# Mutating a nanobody against an LprI family protein

The target is a lysozyme inhibitor LprI family protein from Sphingomonadaceae.

Target sequence: MAAFGLAGSALADSTSSRASPCWSKGGTFHIVECFSKVGAQSDVELNSLYRKITRVLGPEDLRQLQNSERLWVAYRDATCKAEKSLWNGGTGGNPAYLACVDDETQHRLDYLQTTYRLRLQKLEL

Starting nanobody, numbered sequentially along the chain: QVQLQESGGGLVMTGGSLRLSCAVSGRTSSINSAAWFRQAPGKEREFVSGMNWDIDVGYSADSVKDRFTISRDKTKNTVYLQMNSLKPEDTAVYYCAASKYSSPGLPMRDFLDIYWGQGTQVTVSS

Structure prediction before any mutation:
């Protein structure tokens, strides 16, 4: 029996792939197409943010960022392929994979903006 | 090592069509995605169309959707960009990119082993 505390009314994850309008497209092909386009747009945003961050980093901090990004891309690919494999080749696998990729990319965008916030503020002045 | 060679560019009239080809050679078994990018004079290189190798479904940027379609021929290790209803704004150098990662849209991260072709010029005249 779980104890009920104060109910939080704040929603934190409005960009979750579970809430994506892509799921309401007609049929698996259109869902896959939708997530592929969203993923490509997210990659462009991540690249743009990355470029801004690199302009305000010294060489050592840049090296550390690049190492973390290399590991993150490999982590994302492996994690999302593992999720797809649970479908055993069924038609839900590709949508699940692409939604996972988009979700992980959005989380990475949030992480980078938060972690490098103070450095990025220097560009505004 | 992976090598990419674009072809099929040229001069075309507004409303015309071209098909670009990108021959992929070398250690192609490590490739998990491919994409087309373009760069107009004075502009940054931008994503045009891409596909994940395993899913075999392409997608295009909103600026060219319904006009450009990416595809591939698995037997020839060749990626294509079919460009229809061309406009002067489509004038650019078009680049093929390939990656071992499943995301074709991470092109400006050369530390991620993104392979680039040398580019092919497309010029759309009015």
């Amino acid at each position: 029996m779980a104890a009920f505390g104060l109910a939080g009314s704040a929603l934190a994850d409005s960009t979750s792939s579970r809430a994506s309008p892509c799921w309401s497209k007609g049929g698996t092909f259109h869902i896959v197409e939708c997530f592929s386009k969203v993923g490509a747009q997210s990659d462009v945003e991540l690249n743009s943010l990355y470029r801004k961050i690199t302009r305000v980093l010294g060489p050592e901090d840049l090296r550390q960022l690049q190492n973390s990004e290399r590991l993150w891309v490999a982590y994302r690919d492996a994690t999302c392929k593992a999720e797809k494999s649970l479908w055993n080749g069924g038609t839900g696998g590709n949508p699940a994979y692409l939604a996972c990729v988009d979700d992980e990319t959005q989380h990475r965008l949030d992480y980078l903006q938060t972690t490098y916030r103070l450095r990025l503020q220097k560009l505004e002045l | 090592q992976v090598q990419l060679q674009e072809s099929g560019g040229g001069l075309v009239m507004t409303g015309g069509s071209l098909r670009l080809s990108c021959a992929v050679s070398g250690r192609t078994s490590s490739i998990n995605s491919a994409a087309w990018f373009r760069q107009a004079p004075g502009k940054e290189r931008e994503f045009v169309s891409g596909m994940n190798w395993d899913i075999d479904v392409g997608y295009s940027a909103d600026s060219v959707k319904d006009r450009f379609t990416i595809s591939r021929d698995k037997t020839k290790n060749t990626v294509y960009l079919q460009m229809n209803s061309l406009k002067p704004e489509d004038t650019a150098v078009y680049y093929c990119a390939a990656s071992k990662y499943s995301s074709p849209g991470l092109p400006m991260r050369d530390f991620l082993d993104i392979y680039w072709g040398q580019g092919t010029q497309v010029t759309v005249s009015s």

All structures and binding outcomes here are predictions, with no experimental measurements behind them.

## Round 1: Phe111 to Gly

Mutating Phe111 to Gly in the nanobody's CDR3 leaves computed binding about the same, and the starting design remains the parent sequence. The phenyl ring lies against target Tyr50, Gln66, Glu69 and Arg70, whereas glycine only grazes Gln66 and Arg70. Binder Asn52 gains a hydrogen bond to target Tyr97, which may offset the loss. Despite its broad contact, the ring appears dispensable.

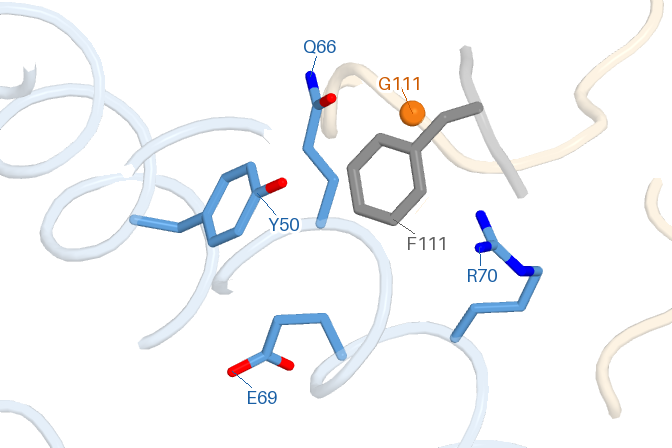
Phe111 to Gly, with the old residue in gray, the new in orange, and target Tyr50, Gln66, Glu69 and Arg70 in blue. The close-ups each come from a single predicted structure, whose polar contacts are dashed; the text counts only contacts that most of the models share.

## Round 2: Ile55 to Asp, Ser103 to Tyr

This pair ranks lower and is dropped. In the parent sequence, Ile55 in CDR2 nestles against target Asn94, Tyr97 and Leu98, and Ser103 in CDR3 hydrogen-bonds to target Arg76. The variant cannot be placed reliably, so its contacts are unknown, but a carboxylate would plausibly suit that largely hydrophobic patch poorly.

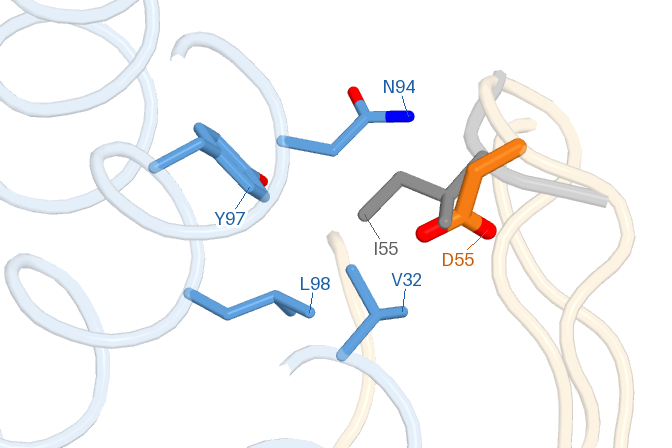
Ile55 to Asp, overlaid on the parent's pose, with target Val32, Asn94, Tyr97 and Leu98.

## Round 3: Tyr101 to Pro, Phe111 to Ile

Computed binding goes down sharply, and neither mutation is kept. Binder Tyr101 normally rests on target Val73, near the patch that Phe111 covers. Proline removes the ring and constrains the backbone, so it may distort CDR3, though there is no dependable model of this complex to check.

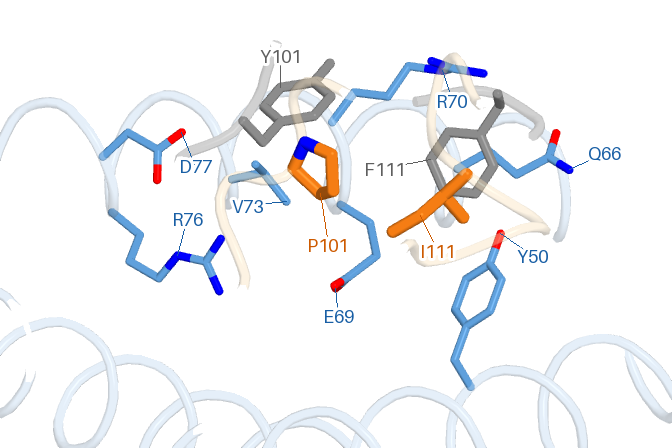
Tyr101 to Pro and Phe111 to Ile, with target residues including Tyr50, Arg70 and Val73.

## Round 4: Gly105 to Leu

The Leu105 variant is expected to be a stronger binder and becomes the parent sequence. Glycine at this CDR3 position offers only a backbone hydrogen bond to target Asn47. Leucine keeps it and adds packing against target Ala40 and Asp43, while binder Ser103 gains a hydrogen bond to that aspartate. Covering more of the helix apparently outweighs losses elsewhere, including a hydrogen bond from binder Ser102 to target Asp77.

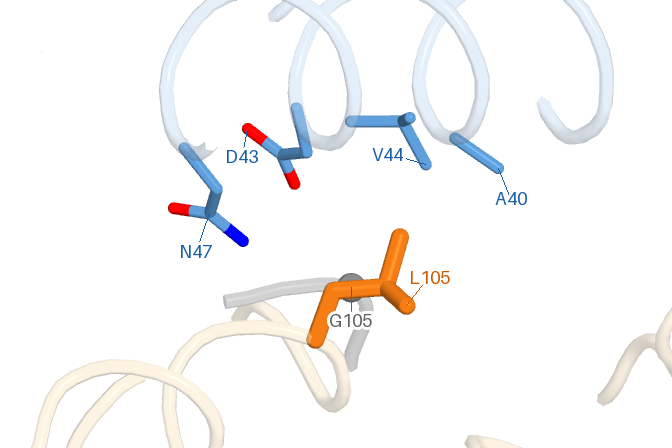
Gly105 to Leu beside target Ala40, Asp43, Val44 and Asn47.

## Round 5: Ile55 to Phe, Phe111 to Thr, Leu112 to Tyr

This combination scores far below the parent sequence and is discarded. Beforehand, Ile55 occupies the patch around target Leu98, and both Phe111 and Leu112 lean on target Arg70. Larger rings at 55 and 112 might crowd these sites, but the variant's placement is too uncertain to assign blame.

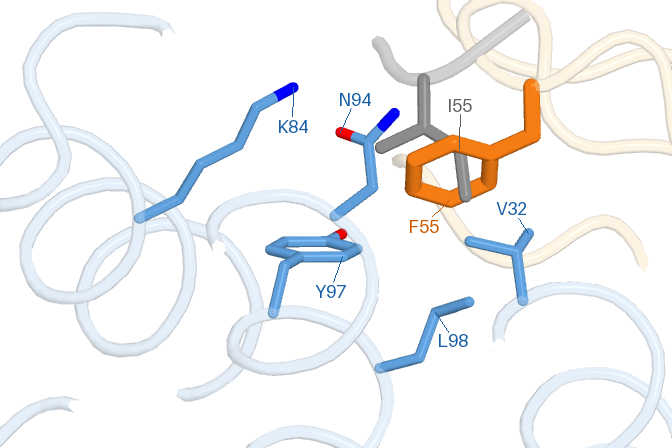
Ile55 to Phe with target Val32, Lys84, Asn94, Tyr97 and Leu98.

## Round 6: Ile55 to Val, Ser102 to Asn, Phe111 to Leu

Together these are predicted to be damaging, so the parent sequence stands. The shorter Val55 still reaches target Asn94 and Leu98 but loses Tyr97. In CDR3, Asn102 preserves serine's hydrogen bonds to target Asp77 and Tyr97, while Leu111 only skims the ring's former site and lacks its backbone bond to target Arg70. Looser contact on both sides may contribute.

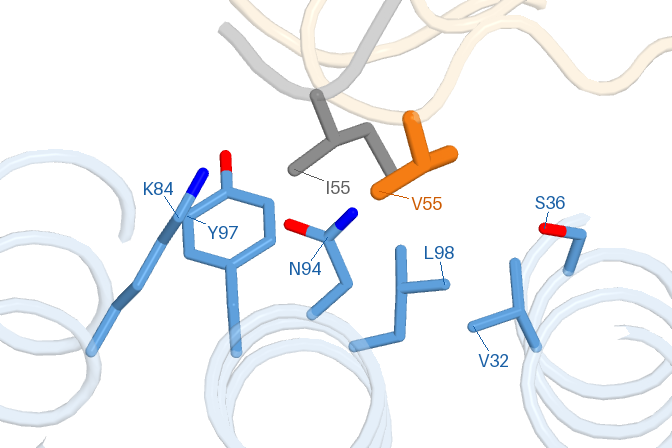
Ile55 to Val amid target residues including Asn94, Tyr97 and Leu98.

## Round 7: Trp53 to Leu, Pro107 to Leu

Computed binding goes up, and both leucines are carried forward. Neither position, in CDR2 and CDR3 respectively, holds a persistent target contact before or after. Binder Arg109 trades target Leu46 for Tyr50, and CDR2 loses contacts with target Val32 and Lys84. These changes do not explain the gain, which may involve loop conformation.

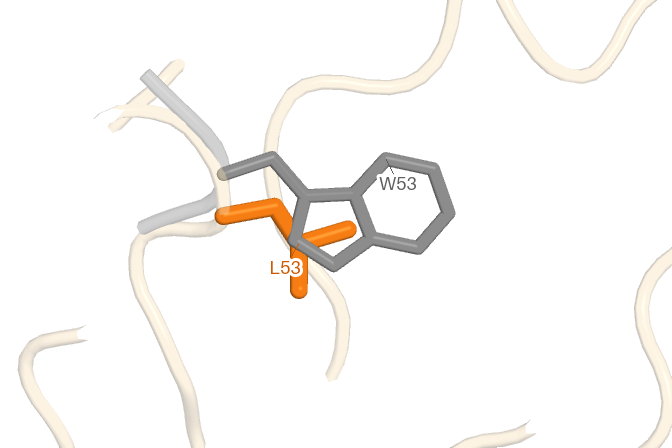
Trp53 to Leu, with no target residue near enough to draw.

## Round 8: Ser102 to Asn, Phe111 to Met

This variant is expected to be a weaker binder and is set aside. Asn102 adds a backbone hydrogen bond to target Arg76, and Met111 reaches target Leu46 while giving up Gln66 and Arg70. The nanobody shifts, separating its Leu105 from target Asp43 and Asn47, and its Leu106 from target Val73. Those losses probably outweigh the new contacts.

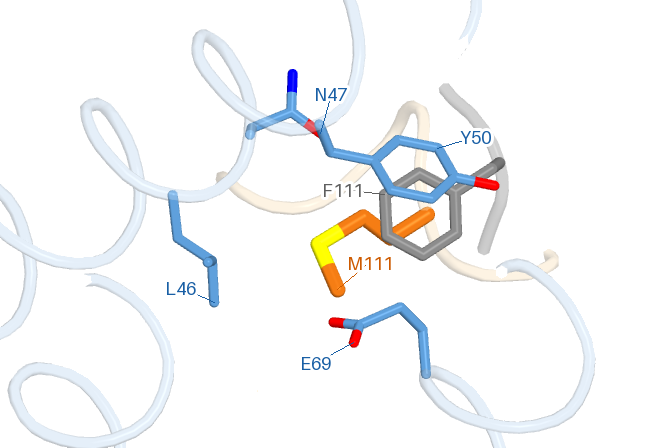
Phe111 to Met, with the parent overlaid on the new pose, near target Leu46, Asn47, Tyr50 and Glu69.

## Round 9: Ile55 to Leu, Ser103 to Asn, Leu106 to Met

The triple mutant ranks lower and is not retained. Leu55 misses target Tyr97, as valine did, hinting that isoleucine's shape matters as well as its hydrophobicity. Asn103 maintains the hydrogen bond to target Asp43, while Met106 stays on target Val73 but exchanges Asp43 for Arg76. Their individual effects cannot be separated.

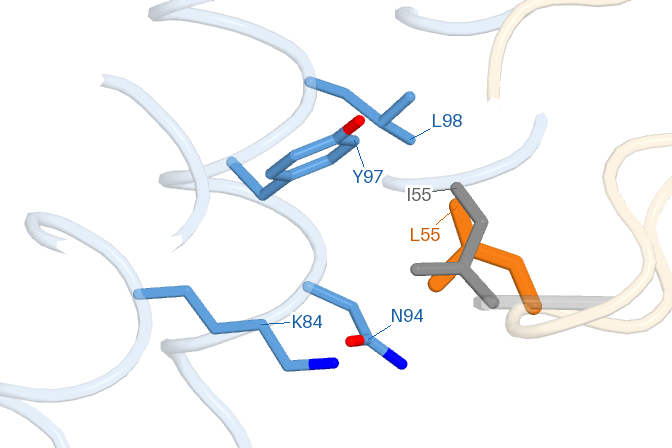
Ile55 to Leu with target Lys84, Asn94, Tyr97 and Leu98.

## Round 10: Gly58 to Thr, Ile114 to Val

This pair is predicted to be advantageous and joins the parent sequence. Position 58 in CDR2 and position 114 in CDR3 make no lasting contact with the target in either form. Threonine might stiffen CDR2 relative to glycine, but the contacts offer no explanation.

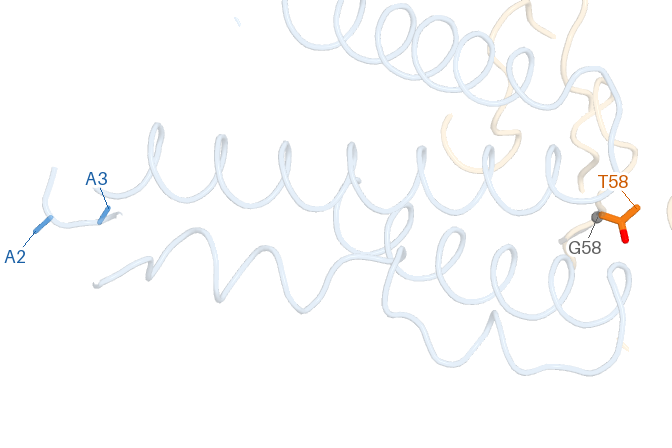
Gly58 to Thr with target Ala2 and Ala3.

## Round 11: Tyr101 to Gly, Ser103 to Arg, Arg109 to Tyr

Computed binding goes down, leaving the parent sequence unchanged. Gly101 retains little of tyrosine's contact with target Val73. Arg103 forms salt bridges to target Asp43 and Asp102 but approaches the like-charged Arg76. Tyr109 hydrogen-bonds to target Asp43 and Arg76, yet forfeits arginine's salt bridge to Glu69. The pose also moves, breaking binder Leu105's bond to target Asn47, and the new polar contacts seem insufficient compensation.

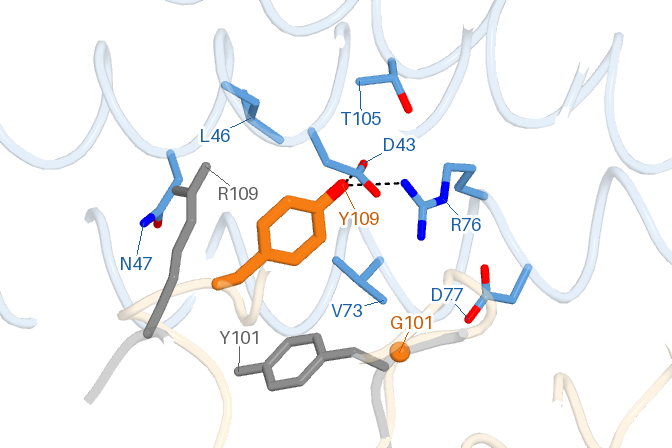
Arg109 to Tyr and Tyr101 to Gly, with the parent overlaid on the new pose, near target Asp43, Asn47, Val73 and Arg76.

## Round 12: Leu106 to Asn, Phe111 to Leu

These mutations rank far lower and are rejected. Asn106 still touches target Val73 and hydrogen-bonds to Arg76, but loses leucine's packing against Asp43. Leu111 disengages from the target, and binder Arg109 ends up near target Arg76. Reduced nonpolar burial and charge repulsion could both contribute.

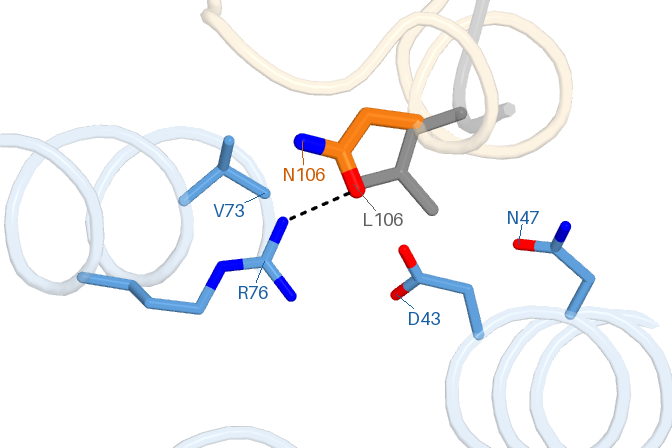
Leu106 to Asn with target Asp43, Asn47, Val73 and Arg76.

## Round 13: Ser103 to Trp, Arg109 to Val

The variant scores below the parent sequence and is dropped. Trp103 lies against target Ser36 in place of serine's hydrogen bond to Asp43. Val109 loses arginine's hold on target Asn47, Tyr50 and Glu69. As in round 8, the nanobody moves and its Leu105 and Leu106 shed contacts, suggesting that CDR3 no longer seats well.

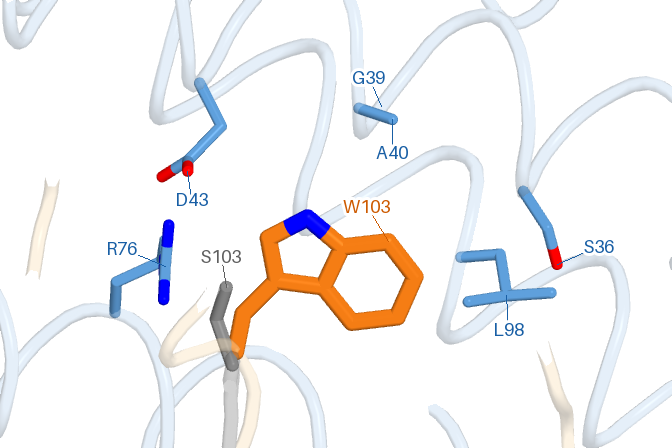
Ser103 to Trp among target residues including Ser36, Asp43 and Arg76.

## Round 14: Ile55 to Glu, Ser102 to Glu, Leu105 to Phe

The result is expected to be a much weaker binder and is not kept. Glu55 leaves the patch around target Leu98 for a salt bridge with Lys84. Glu102 pairs with target Lys81 but loses the hydrogen bond to Tyr97. Phe105 spreads over more of the target, without the backbone bond to its Asn47. Salt bridges to flexible lysines may be poor substitutes for what is lost.

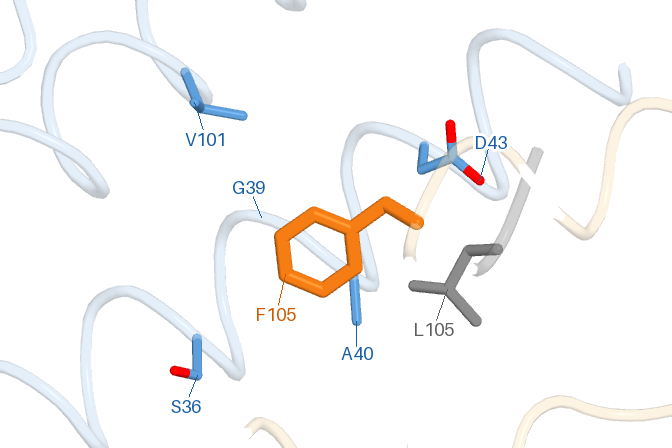
Leu105 to Phe with target Ser36, Gly39, Ala40, Asp43 and Val101.

## Round 15: Ser102 to Thr, Met108 to Gly, Phe111 to Gly

This set ranks higher and becomes the parent sequence. Thr102 keeps serine's bonds to target Asp77 and Tyr97, adding packing and further hydrogen bonding at Asp77. Position 108 has no stable target contact either way. Gly111 sheds the ring but retains the backbone bond to target Arg70, and binder Asp110 gains one to target Tyr50. Since Gly111 alone was neutral in round 1, the gain probably depends on its companions or the updated background.

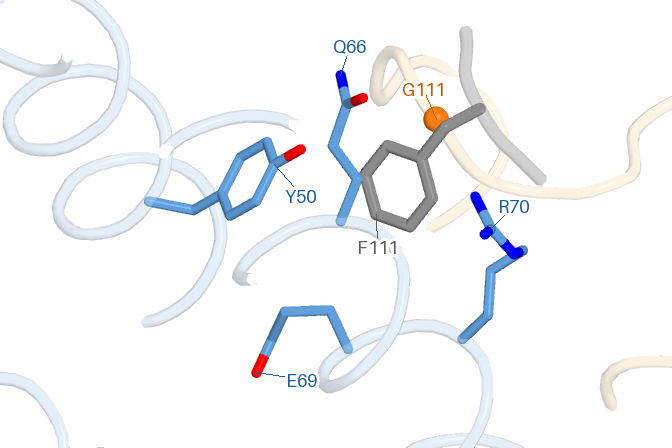
Phe111 to Gly facing target Tyr50, Gln66, Glu69 and Arg70.

## Round 16: Tyr59 to Lys, Leu105 to Ser

This pair is predicted to be severely damaging and is discarded. In CDR2, Lys59 keeps tyrosine's contact with target Ala40 but not Ser36. Ser105 retains the backbone bond to target Asn47 but replaces leucine's packing with a hydrogen bond to Asp43. Binder Arg109 also loses its bond to target Asn47. Both mutations reduce nonpolar cover along this helix, a likely source of the drop.

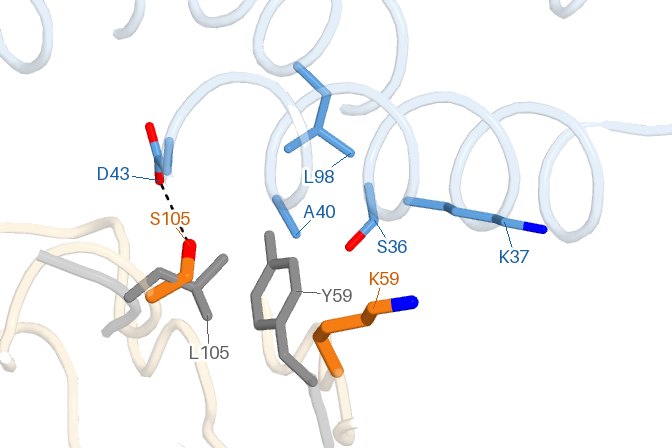
Leu105 to Ser and Tyr59 to Lys with target Ser36, Lys37, Ala40, Asp43 and Leu98.

## The final design and what the target favors

The best design comes from round 15 and ranks far above the start, with a confidently predicted interface. It carries Leu53, Thr58, Thr102, Leu105, Leu107, Gly108, Gly111 and Val114.

Final sequence: QVQLQESGGGLVMTGGSLRLSCAVSGRTSSINSAAWFRQAPGKEREFVSGMNLDIDVTYSADSVKDRFTISRDKTKNTVYLQMNSLKPEDTAVYYCAASKYTSPLLLGRDGLDVYWGQGTQVTVSS

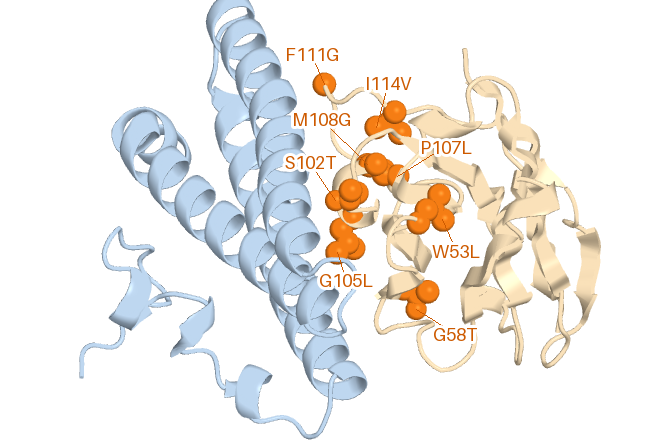
The final complex, with the target pale blue, the nanobody pale orange and the mutated side chains as orange spheres.

The predictions favor nonpolar side chains fitted closely to the target's helices. Binder Leu105, over target Ala40 and Asp43, is the only gain traced to a single mutation. The favored designs also keep binder Ile55 against target Tyr97 and Leu98, binder Tyr59 near target Ala40, and binder Tyr101 and Leu106 on target Val73.

For polar contacts, they favor small hydroxyl residues at binder 102 and 103, facing target Asp77 and Asp43, and arginine at 109 opposite target Glu69. Position 111 needs no side chain, as glycine still bonds through its backbone.

With the caution that these were tested only in combinations, the predictions argue against replacing binder Ile55 or Arg109, enlarging 103, making 105 or 106 polar, or putting medium-sized side chains at 111.